Scientist: What is the starting design, and how does it sit? The target is a DNA polymerase III beta sliding clamp N-terminal domain-containing protein from Alphaproteobacteria: MELIVGARRITPSAIHRIAGGVTATLRGDALISLLDATFHGAGTIELSGGDLDRRPMDVAAIEMTGGETIVTLLCGGPAKPLM

The binder is an antibody Fv: VH: EVQLVESGGGLVQPGGSLRLSCAASGFSLFLHLINWVRQAPGKGLEWVGEIWSIGDLSTTHYAESVKGRFTISRDDSKNSLYLQMNSLKTEDTAVYYCARLNFLIYFIGDPNPYKAPWGQGTTVTVSS VL: DIVMTQTPLSLSVTPGQPASISCKSSQSLVNGTGRTKLNWVLQKPGQSPQRLIYEASNRDSGVPDRFSGSGSGTDFTLKISRVEAEDVGVYYCMQTFDLATFGQGTKLEIK

Predicted structure:
């Protein structure tokens, strides 16, 4: 699975299916691009591949570990953690 | 409790410089998008610029009216941001606020993810 | 920049009567997931601004239910069903769809 952020395809270093979305491990320019799209609502984030293919995603959580960042992405829901 | 506190305002002549501070408590300032907003006497709110940071990475954007004259920076050791204002003009006279205008980008352990705090403001007067 | 236009710019209301403020944006504020990036902010006399409404219609915690927001796309309305003395101040619409911008503000006074 990959992420589509605007016109850019991004392969996370890890991506895992969770209830209602995915977690993705990102760093560097890929992380900057995704977070900038999050803060400016004009940006779009979609999945490529899997059962959520082309579904619009919102960032619901961010966790930083050891120079990498784990981002929780949920389909079109409120910006609360998974229920 | 989630708080933002501005400081460093004062009286300065046109062409001068001033540095404002924004200190956060109750949350990590560098894990959120933080905005500077100003209000001239008797006028409405005007966005000045923004910063967010994660690890060693950061990005900034500025209003056209201040681009090239104002710079937003951070001080990790003090959980603080700065607004460096150079080449000040009389139209820069305002109360300056730092604020969290966006909601919903939360780090694990954020106790108040929907809060949108504003500081109390600090006054800048640019006058001869 | 997204231009935000408020009407009216000033409003004088008898206590207990309704009030309505209009806000128009120069482009749609709806993002790719259908969320509307429109906020309402109140600045009471002598105080810092505070957010009342986010995503066009959601009240912040502690905001009385006499405040309601509606609209989508480019046209938005803030309504106060029964104005009280504590509601005086300047109301701003604010978009966070892109780099933030504010309407001109609407001053609410009690007659």
């Amino acid at each position: 699975m990959e992420l589509i952020v605007g016109a850019r395809r991004i392969t996370p270093s890890a991506i895992h299916r969770i209830a209602g979305g995915v977690t993705a491990t990102l760093r560097g320019d890929a992380l900057i691009s995704l977070l900038d799209a999050t803060f400016h609502g004009a940006g779009t984030i979609e999945l490529s591949g899997g059962d959520l293919d082309r579904r619009p995603m919102d960032v619901a959580a961010i966790e930083m570990t050891g120079g990498e960042t784990i981002v929780t992405l949920l389909c079109g829901g409120p910006a609360k953690p998974l229920m | 409790e989630v708080q933002l506190v501005e400081s460093g305002g004062g009286l300065v002549q046109p062409g001068g410089s001033l540095r404002l501070s924004c200190a956060a408590s109750g949350f990590s300032l560098f894990l959120h998008l933080i905005n500077w907003v100003r209000q001239a006497p008797g006028k409405g709110l005007e966005w000045v610029g923004e910063i967010w940071s994660i690890g060693d990475l950061s990005t900034t954007h500025y209003a056209e009216s201040v681009k090239g004259r104002f710079t937003i920076s951070r001080d990790d050791s003090k959980n603080s941001l700065y607004l460096q204002m150079n080449s000040l003009k009389t139209e820069d006279t305002a109360v300056y606020y730092c604020a969290r205008l966006n909601f919903l980008i939360y780090f694990i352990g954020d106790p108040n993810p929907y809060k949108a705090p504003w500081g109390q403001g600090t006054t800048v007067t640019v006058s001869s | 920049d997204i231009v935000m236009t408020q009407t009216p710019l000033s409003l004088s209301v008898t206590p207990g009567q309704p009030a309505s403020i209009s806000c128009k944006s120069s482009q749609s504020l709806v993002n790719g997931t259908g969320r509307t990036k429109l906020n309402w902010v109140l600045q009471k006399p002598g105080q810092s601004p505070q957010r009342l409404i986010y995503e066009a219609s959601n009240r912040d915690s502690g905001v009385p239910d006499r405040f309601s927001g509606s609209g989508s796309g480019t046209d938005f309305t803030l309504k106060i069903s029964r104005v009280e003395a504590e509601d005086v101040g300047v109301y701003y619409c604010m978009q966070t769809f892109d780099l933030a911008t504010f309407g001109q503000g609407t001053k609410l006074e009690i007659k």

Colleague: Every structure and outcome here is computed, so treat each as a plausible guess from a model and not as a measurement. H: and L: mark the binder's heavy and light chains, each numbered sequentially, and target residues have no prefix.

H:L33, H:W52 and H:I54 cover a largely hydrophobic helical patch that includes I32, L35 and F39. In CDR-H3, H:I105 lies against T38, F39, V59 and I62, while H:Y106 and H:I108 pair their backbones with the strand at I62. H:E50 hydrogen-bonds to H40, L:F97 holds the same loop at G41 and A42, and CDR-L1 meets D58.

Scientist: What does L:K37Y do in the first trial?

Colleague: The modelled interface improves. The lysine has no settled contact, whereas tyrosine rests against H40 and G41, although L:L99 loses touch with H40. A flat ring probably suits the exposed backbone around a glycine. L:N31 also gains a hydrogen bond to D58. This becomes the incumbent, the best design so far and the basis for further mutations.

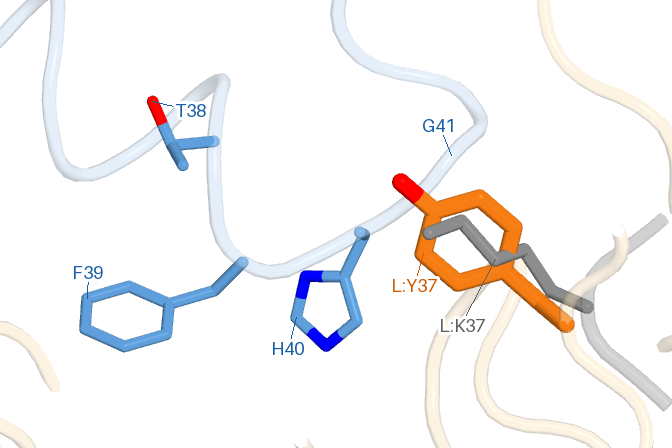
L:K37Y beside T38, F39, H40 and G41, with the old side chain gray, the new one orange and target residues blue. These views use one predicted model apiece and draw its polar contacts as dashes; only those that persist from model to model count as bonds in the text.

Scientist: And H:E50T with L:R35F?

Colleague: Predicted affinity falls, so the incumbent stays. Threonine gives up the glutamate's hydrogen bond to H40, and L:Y37 also slips off that histidine. Phenylalanine settles on P78, which the arginine only grazes. Loosening the hold on H40 is a likely cause, but the mutations aren't separated.

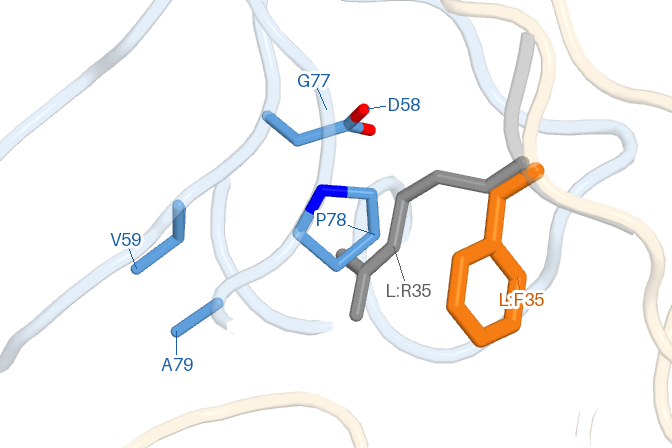
L:R35F near D58, G77, P78 and A79.

Scientist: What about H:Y106V plus H:Y114Q?

Colleague: Predicted binding is about level, and neither is kept. Valine trades the tyrosine's contact with L82 for A61, retaining the backbone bond to I62 and adding one to A60. Glutamine at H:114 lets go of P81. Either these outlying contacts matter little, or gains offset losses.

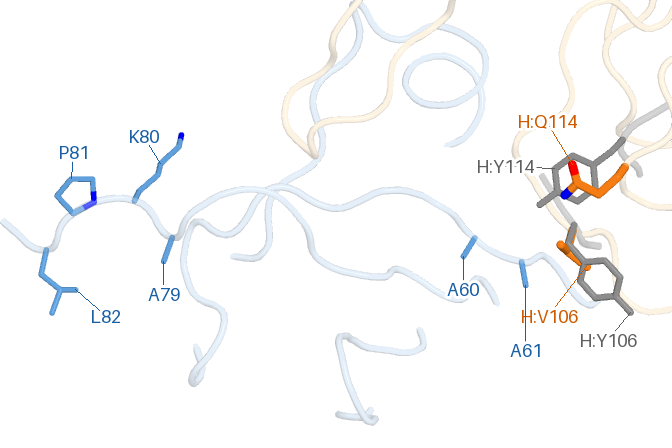
H:Y106V and H:Y114Q with A60, A61, P81 and L82.

Scientist: Suppose H:Y114N comes with L:D98L.

Colleague: That is expected to make little difference, leaving the incumbent in place. The P81 contact disappears again, while leucine at L:98 reaches A42 in place of the aspartate's faint contact with H40. This adds to the impression that P81 is dispensable.

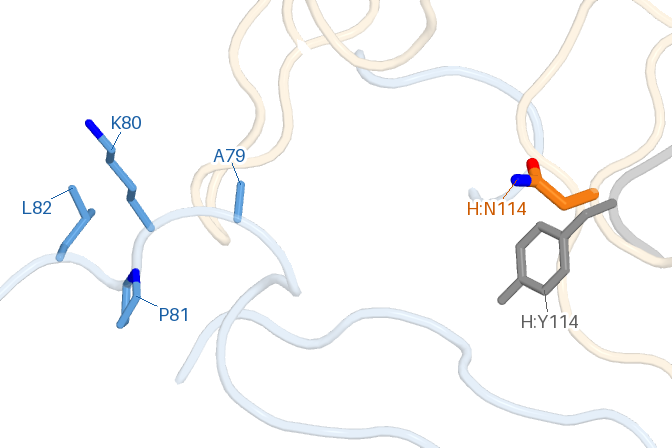
H:Y114N beside A79, K80, P81 and L82.

Scientist: How does H:Y106V fare alongside L:E55V?

Colleague: It is a comparable predicted binder, and the pair is set aside. H:V106 again bonds through its backbone to A60 and I62 and leans on A61. L:E55 only skims P78 and A79, so there is apparently little to lose when valine makes no lasting contact.

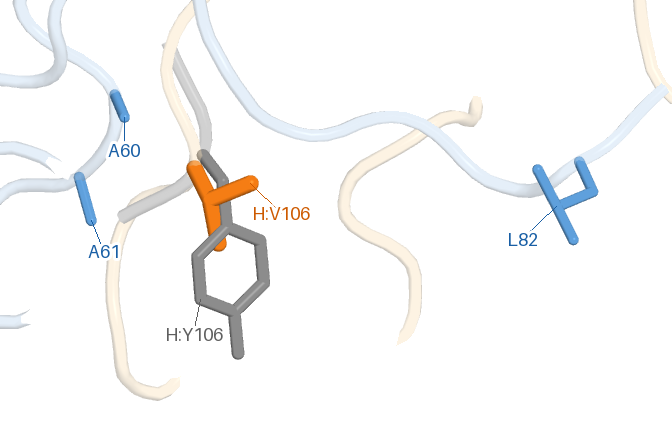
H:Y106V with A60, A61 and L82.

Scientist: What happens with H:L31D and L:E55F?

Colleague: Predicted affinity hardly moves, and the incumbent stands. Aspartate largely surrenders the leucine's hydrophobic contact with M64, while phenylalanine sits more firmly on A79 than glutamate does. Gains elsewhere, including H:I54 against L35 and H:I105 against A61, may compensate.

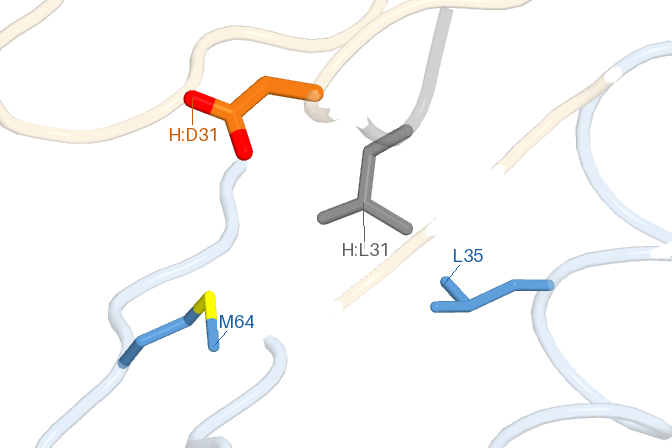
H:L31D near the target's L35 and M64.

Scientist: And the trial of H:W52L with H:I105P?

Colleague: Predicted affinity rises, and both enter the incumbent. Leucine still covers L35, D36 and F39, but lacks the tryptophan's contact with I32 and hydrogen bond to D36. Nearby, H:T59 picks up I32 and H:L31 reaches L35. Proline keeps the isoleucine's T38 and I62 contacts and exchanges F39 for V59. A smaller residue at H:52 might let its neighbours settle, or proline might stiffen CDR-H3, but other contacts are lost too, and neither mutation can take sole credit.

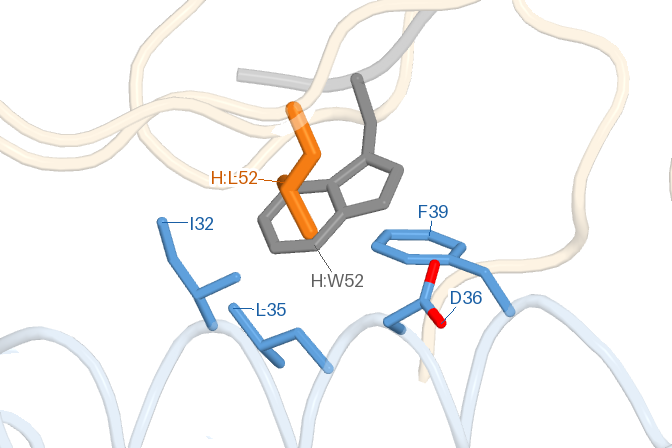
H:W52L against I32, L35, D36 and F39.

Scientist: What of H:L104N together with L:Y37K?

Colleague: The modelled interface deteriorates, and both are dropped. Asparagine touches F39 just as leucine does. Lysine, however, loses the ring's packing against H40 and G41, plus the hydrogen bond that tyrosine now makes to the T38 backbone. Given the first trial, the reversion is the likelier culprit.

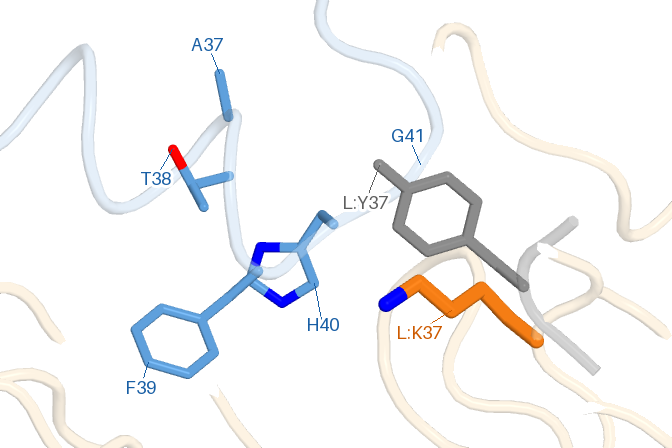
L:Y37K alongside T38, F39, H40 and G41.

Scientist: How about H:L57R alone?

Colleague: There is no clear change in predicted affinity, so leucine stays. Arginine preserves the contacts with G28 and D29 and adds a salt bridge to D29, while the bridge between L:R35 and D58 disappears. These may cancel, and exposed charge pairs often gain little because water already solvates them well.

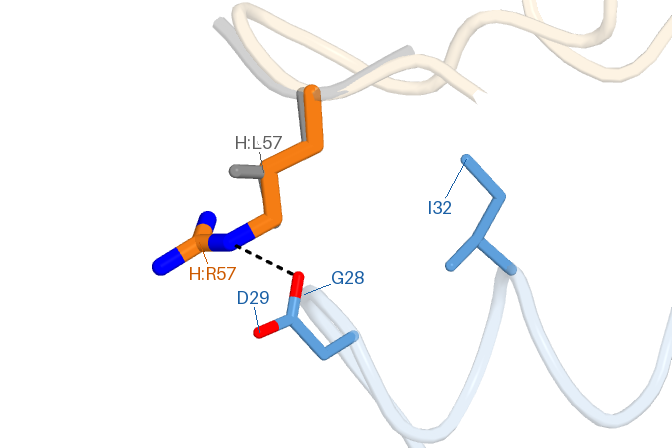
H:L57R near G28, D29 and I32.

Scientist: What does H:Y106G do?

Colleague: The modelled interface holds roughly steady, and the incumbent is retained. Removing the side chain removes the L82 contact, but the backbone bond to I62 survives. Together with the valine trials, this suggests that the position works mainly through its backbone.

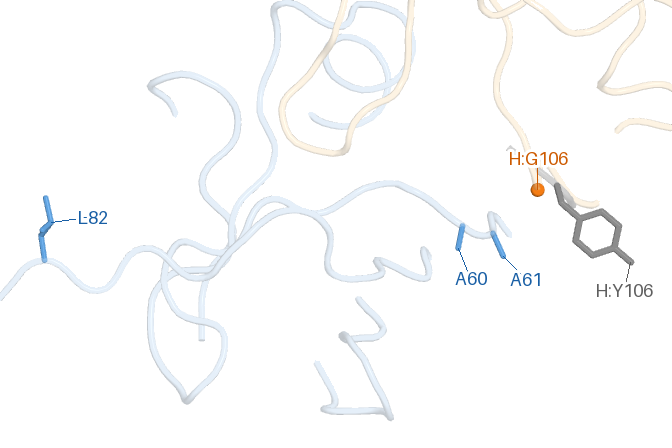
H:Y106G beside A60, A61 and L82.

Scientist: And H:E50H combined with L:F97T?

Colleague: That is a poorer predicted binder and isn't carried forward. Histidine removes a negative charge close to D36, but also the hydrogen bond to H40. Threonine merely brushes the target loop, losing the phenylalanine's packing and backbone bonds at G41 and A42. The ring may help position that backbone. Both replacements of H:E50 accompany a decline, though neither appears alone.

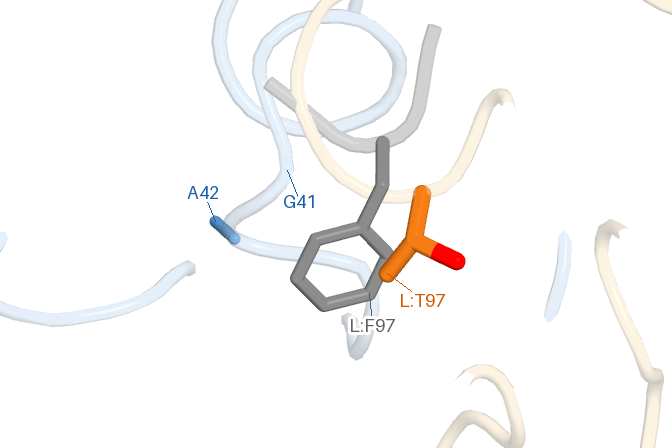
L:F97T with G41 and A42.

Scientist: What is the outcome for H:P105Y?

Colleague: It is expected neither to help nor to hurt much, so proline remains. Tyrosine keeps T38, V59 and I62 and extends to L35 and F39. The site evidently has room for a large ring, but the contacts don't explain why the added coverage brings no benefit. Proline's rigidity seems not to be essential.

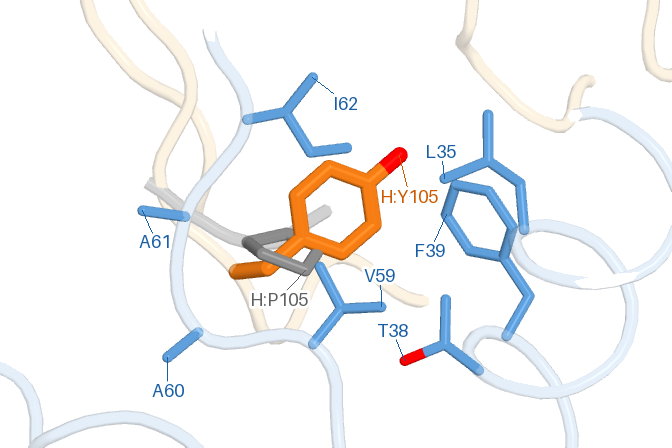
H:P105Y among L35, T38, F39, V59 and I62.

Scientist: What about H:N102Q?

Colleague: Predicted affinity is much the same, and asparagine is retained. The longer amide stays against F39 but no longer hydrogen-bonds to its backbone, and H:P105 loses contact with T38 and I62. That hydrogen bond appears to be optional.

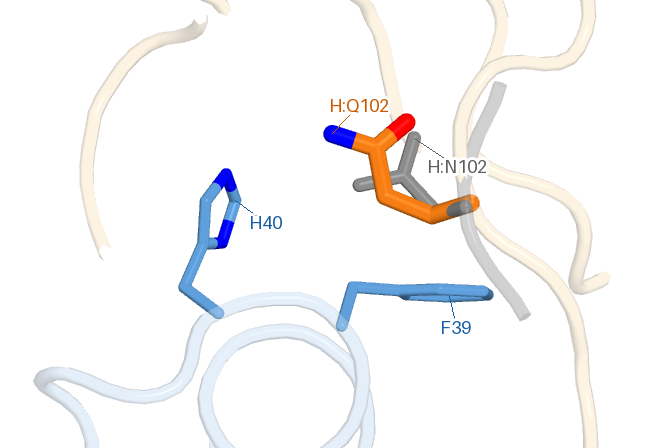
H:N102Q next to F39 and H40.

Scientist: And L:D98S?

Colleague: The modelled interface is about as good as before, so the incumbent is unchanged. Aspartate scarcely reaches H40, while the serine variant forms a backbone hydrogen bond with it. Such a bond may simply replace one to water.

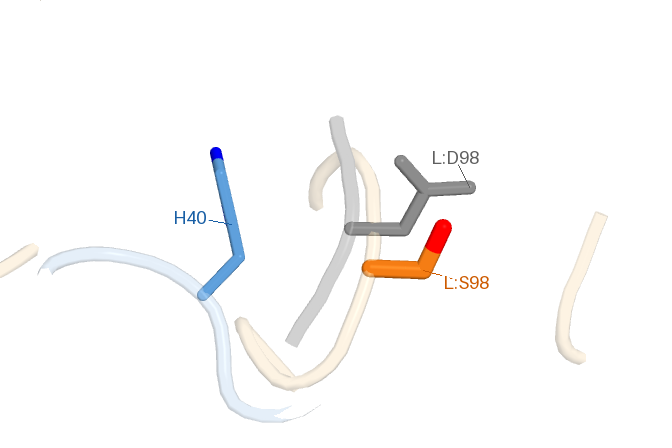
L:D98S beside H40.

Scientist: How do L:R35K and L:E55P fare together?

Colleague: They give a similar predicted binder, and neither is adopted. Lysine still lies against D58, without the arginine's salt bridge or P78 contact. Proline loses only the glutamate's glancing contact with A79. This edge of the interface seems tolerant.

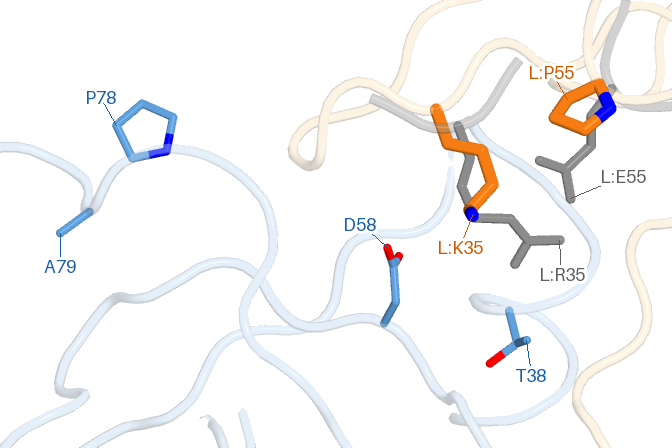
L:R35K and L:E55P with T38, D58, P78 and A79.

Scientist: What happens with H:F30N and L:A100T?

Colleague: The pair is expected to help, and joins the incumbent. Asparagine mostly withdraws from the phenylalanine's contact with M64, and threonine just reaches H40, where alanine has no stable contact. Neither change explains the result directly. Elsewhere, H:L31 gains packing against I62, H:E50 against H40 and H:P105 against F39, while H:L104 leaves F39 and H:P105 leaves T38. The benefit may come from the loops reseating, and can't be assigned to either mutation.

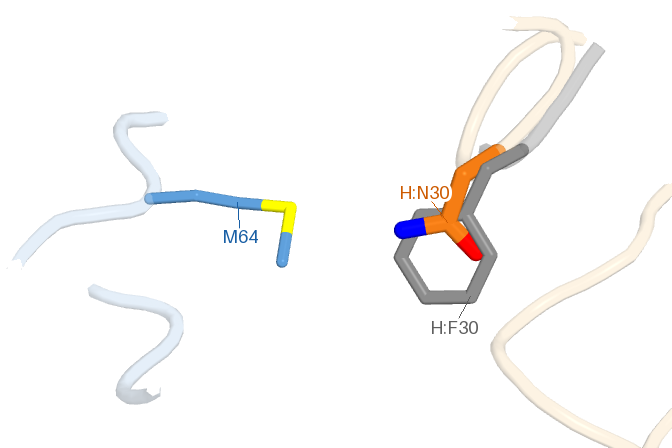
H:F30N near M64.

Scientist: Which design ranks highest overall?

Colleague: The one carrying H:F30N, H:W52L, H:I105P, L:K37Y and L:A100T. It is a far better predicted binder than the start, with a confidently modelled interface: VH: EVQLVESGGGLVQPGGSLRLSCAASGFSLNLHLINWVRQAPGKGLEWVGEILSIGDLSTTHYAESVKGRFTISRDDSKNSLYLQMNSLKTEDTAVYYCARLNFLPYFIGDPNPYKAPWGQGTTVTVSS VL: DIVMTQTPLSLSVTPGQPASISCKSSQSLVNGTGRTYLNWVLQKPGQSPQRLIYEASNRDSGVPDRFSGSGSGTDFTLKISRVEAEDVGVYYCMQTFDLTTFGQGTKLEIK

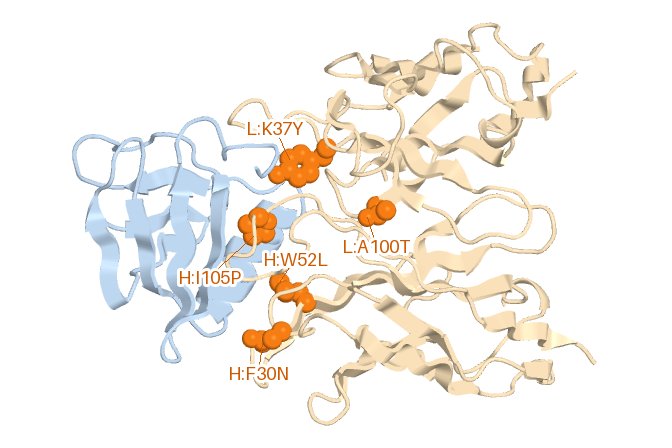
The whole final complex, with the target pale blue, the binder pale orange and side chains that differ from the start as orange spheres.

Scientist: So what does this target want from a binder?

Colleague: The predictions favor a close hold on the loop from H40 to A42. The best evidence is for tyrosine at L:37, whose ring covers H40 and G41 while its hydroxyl can bond to the T38 backbone. Glutamate at H:50 and phenylalanine at L:97 also look worth keeping, though that rests on paired mutations.

Over I32, L35 and F39, the favored design places aliphatic side chains at H:31, H:33, H:52 and H:54. Proline or tyrosine at H:105 spans the gap between helix and strand, and the backbones of H:106 and H:108 pair with I62. Polar side chains at L:31 and L:33 hydrogen-bond to D58.

Avoid lysine at L:37, and be wary of combinations that loosen the hold on H40, G41 or A42. Changing peripheral contacts at D29, A79, P81 or L82 brings little predicted gain or loss.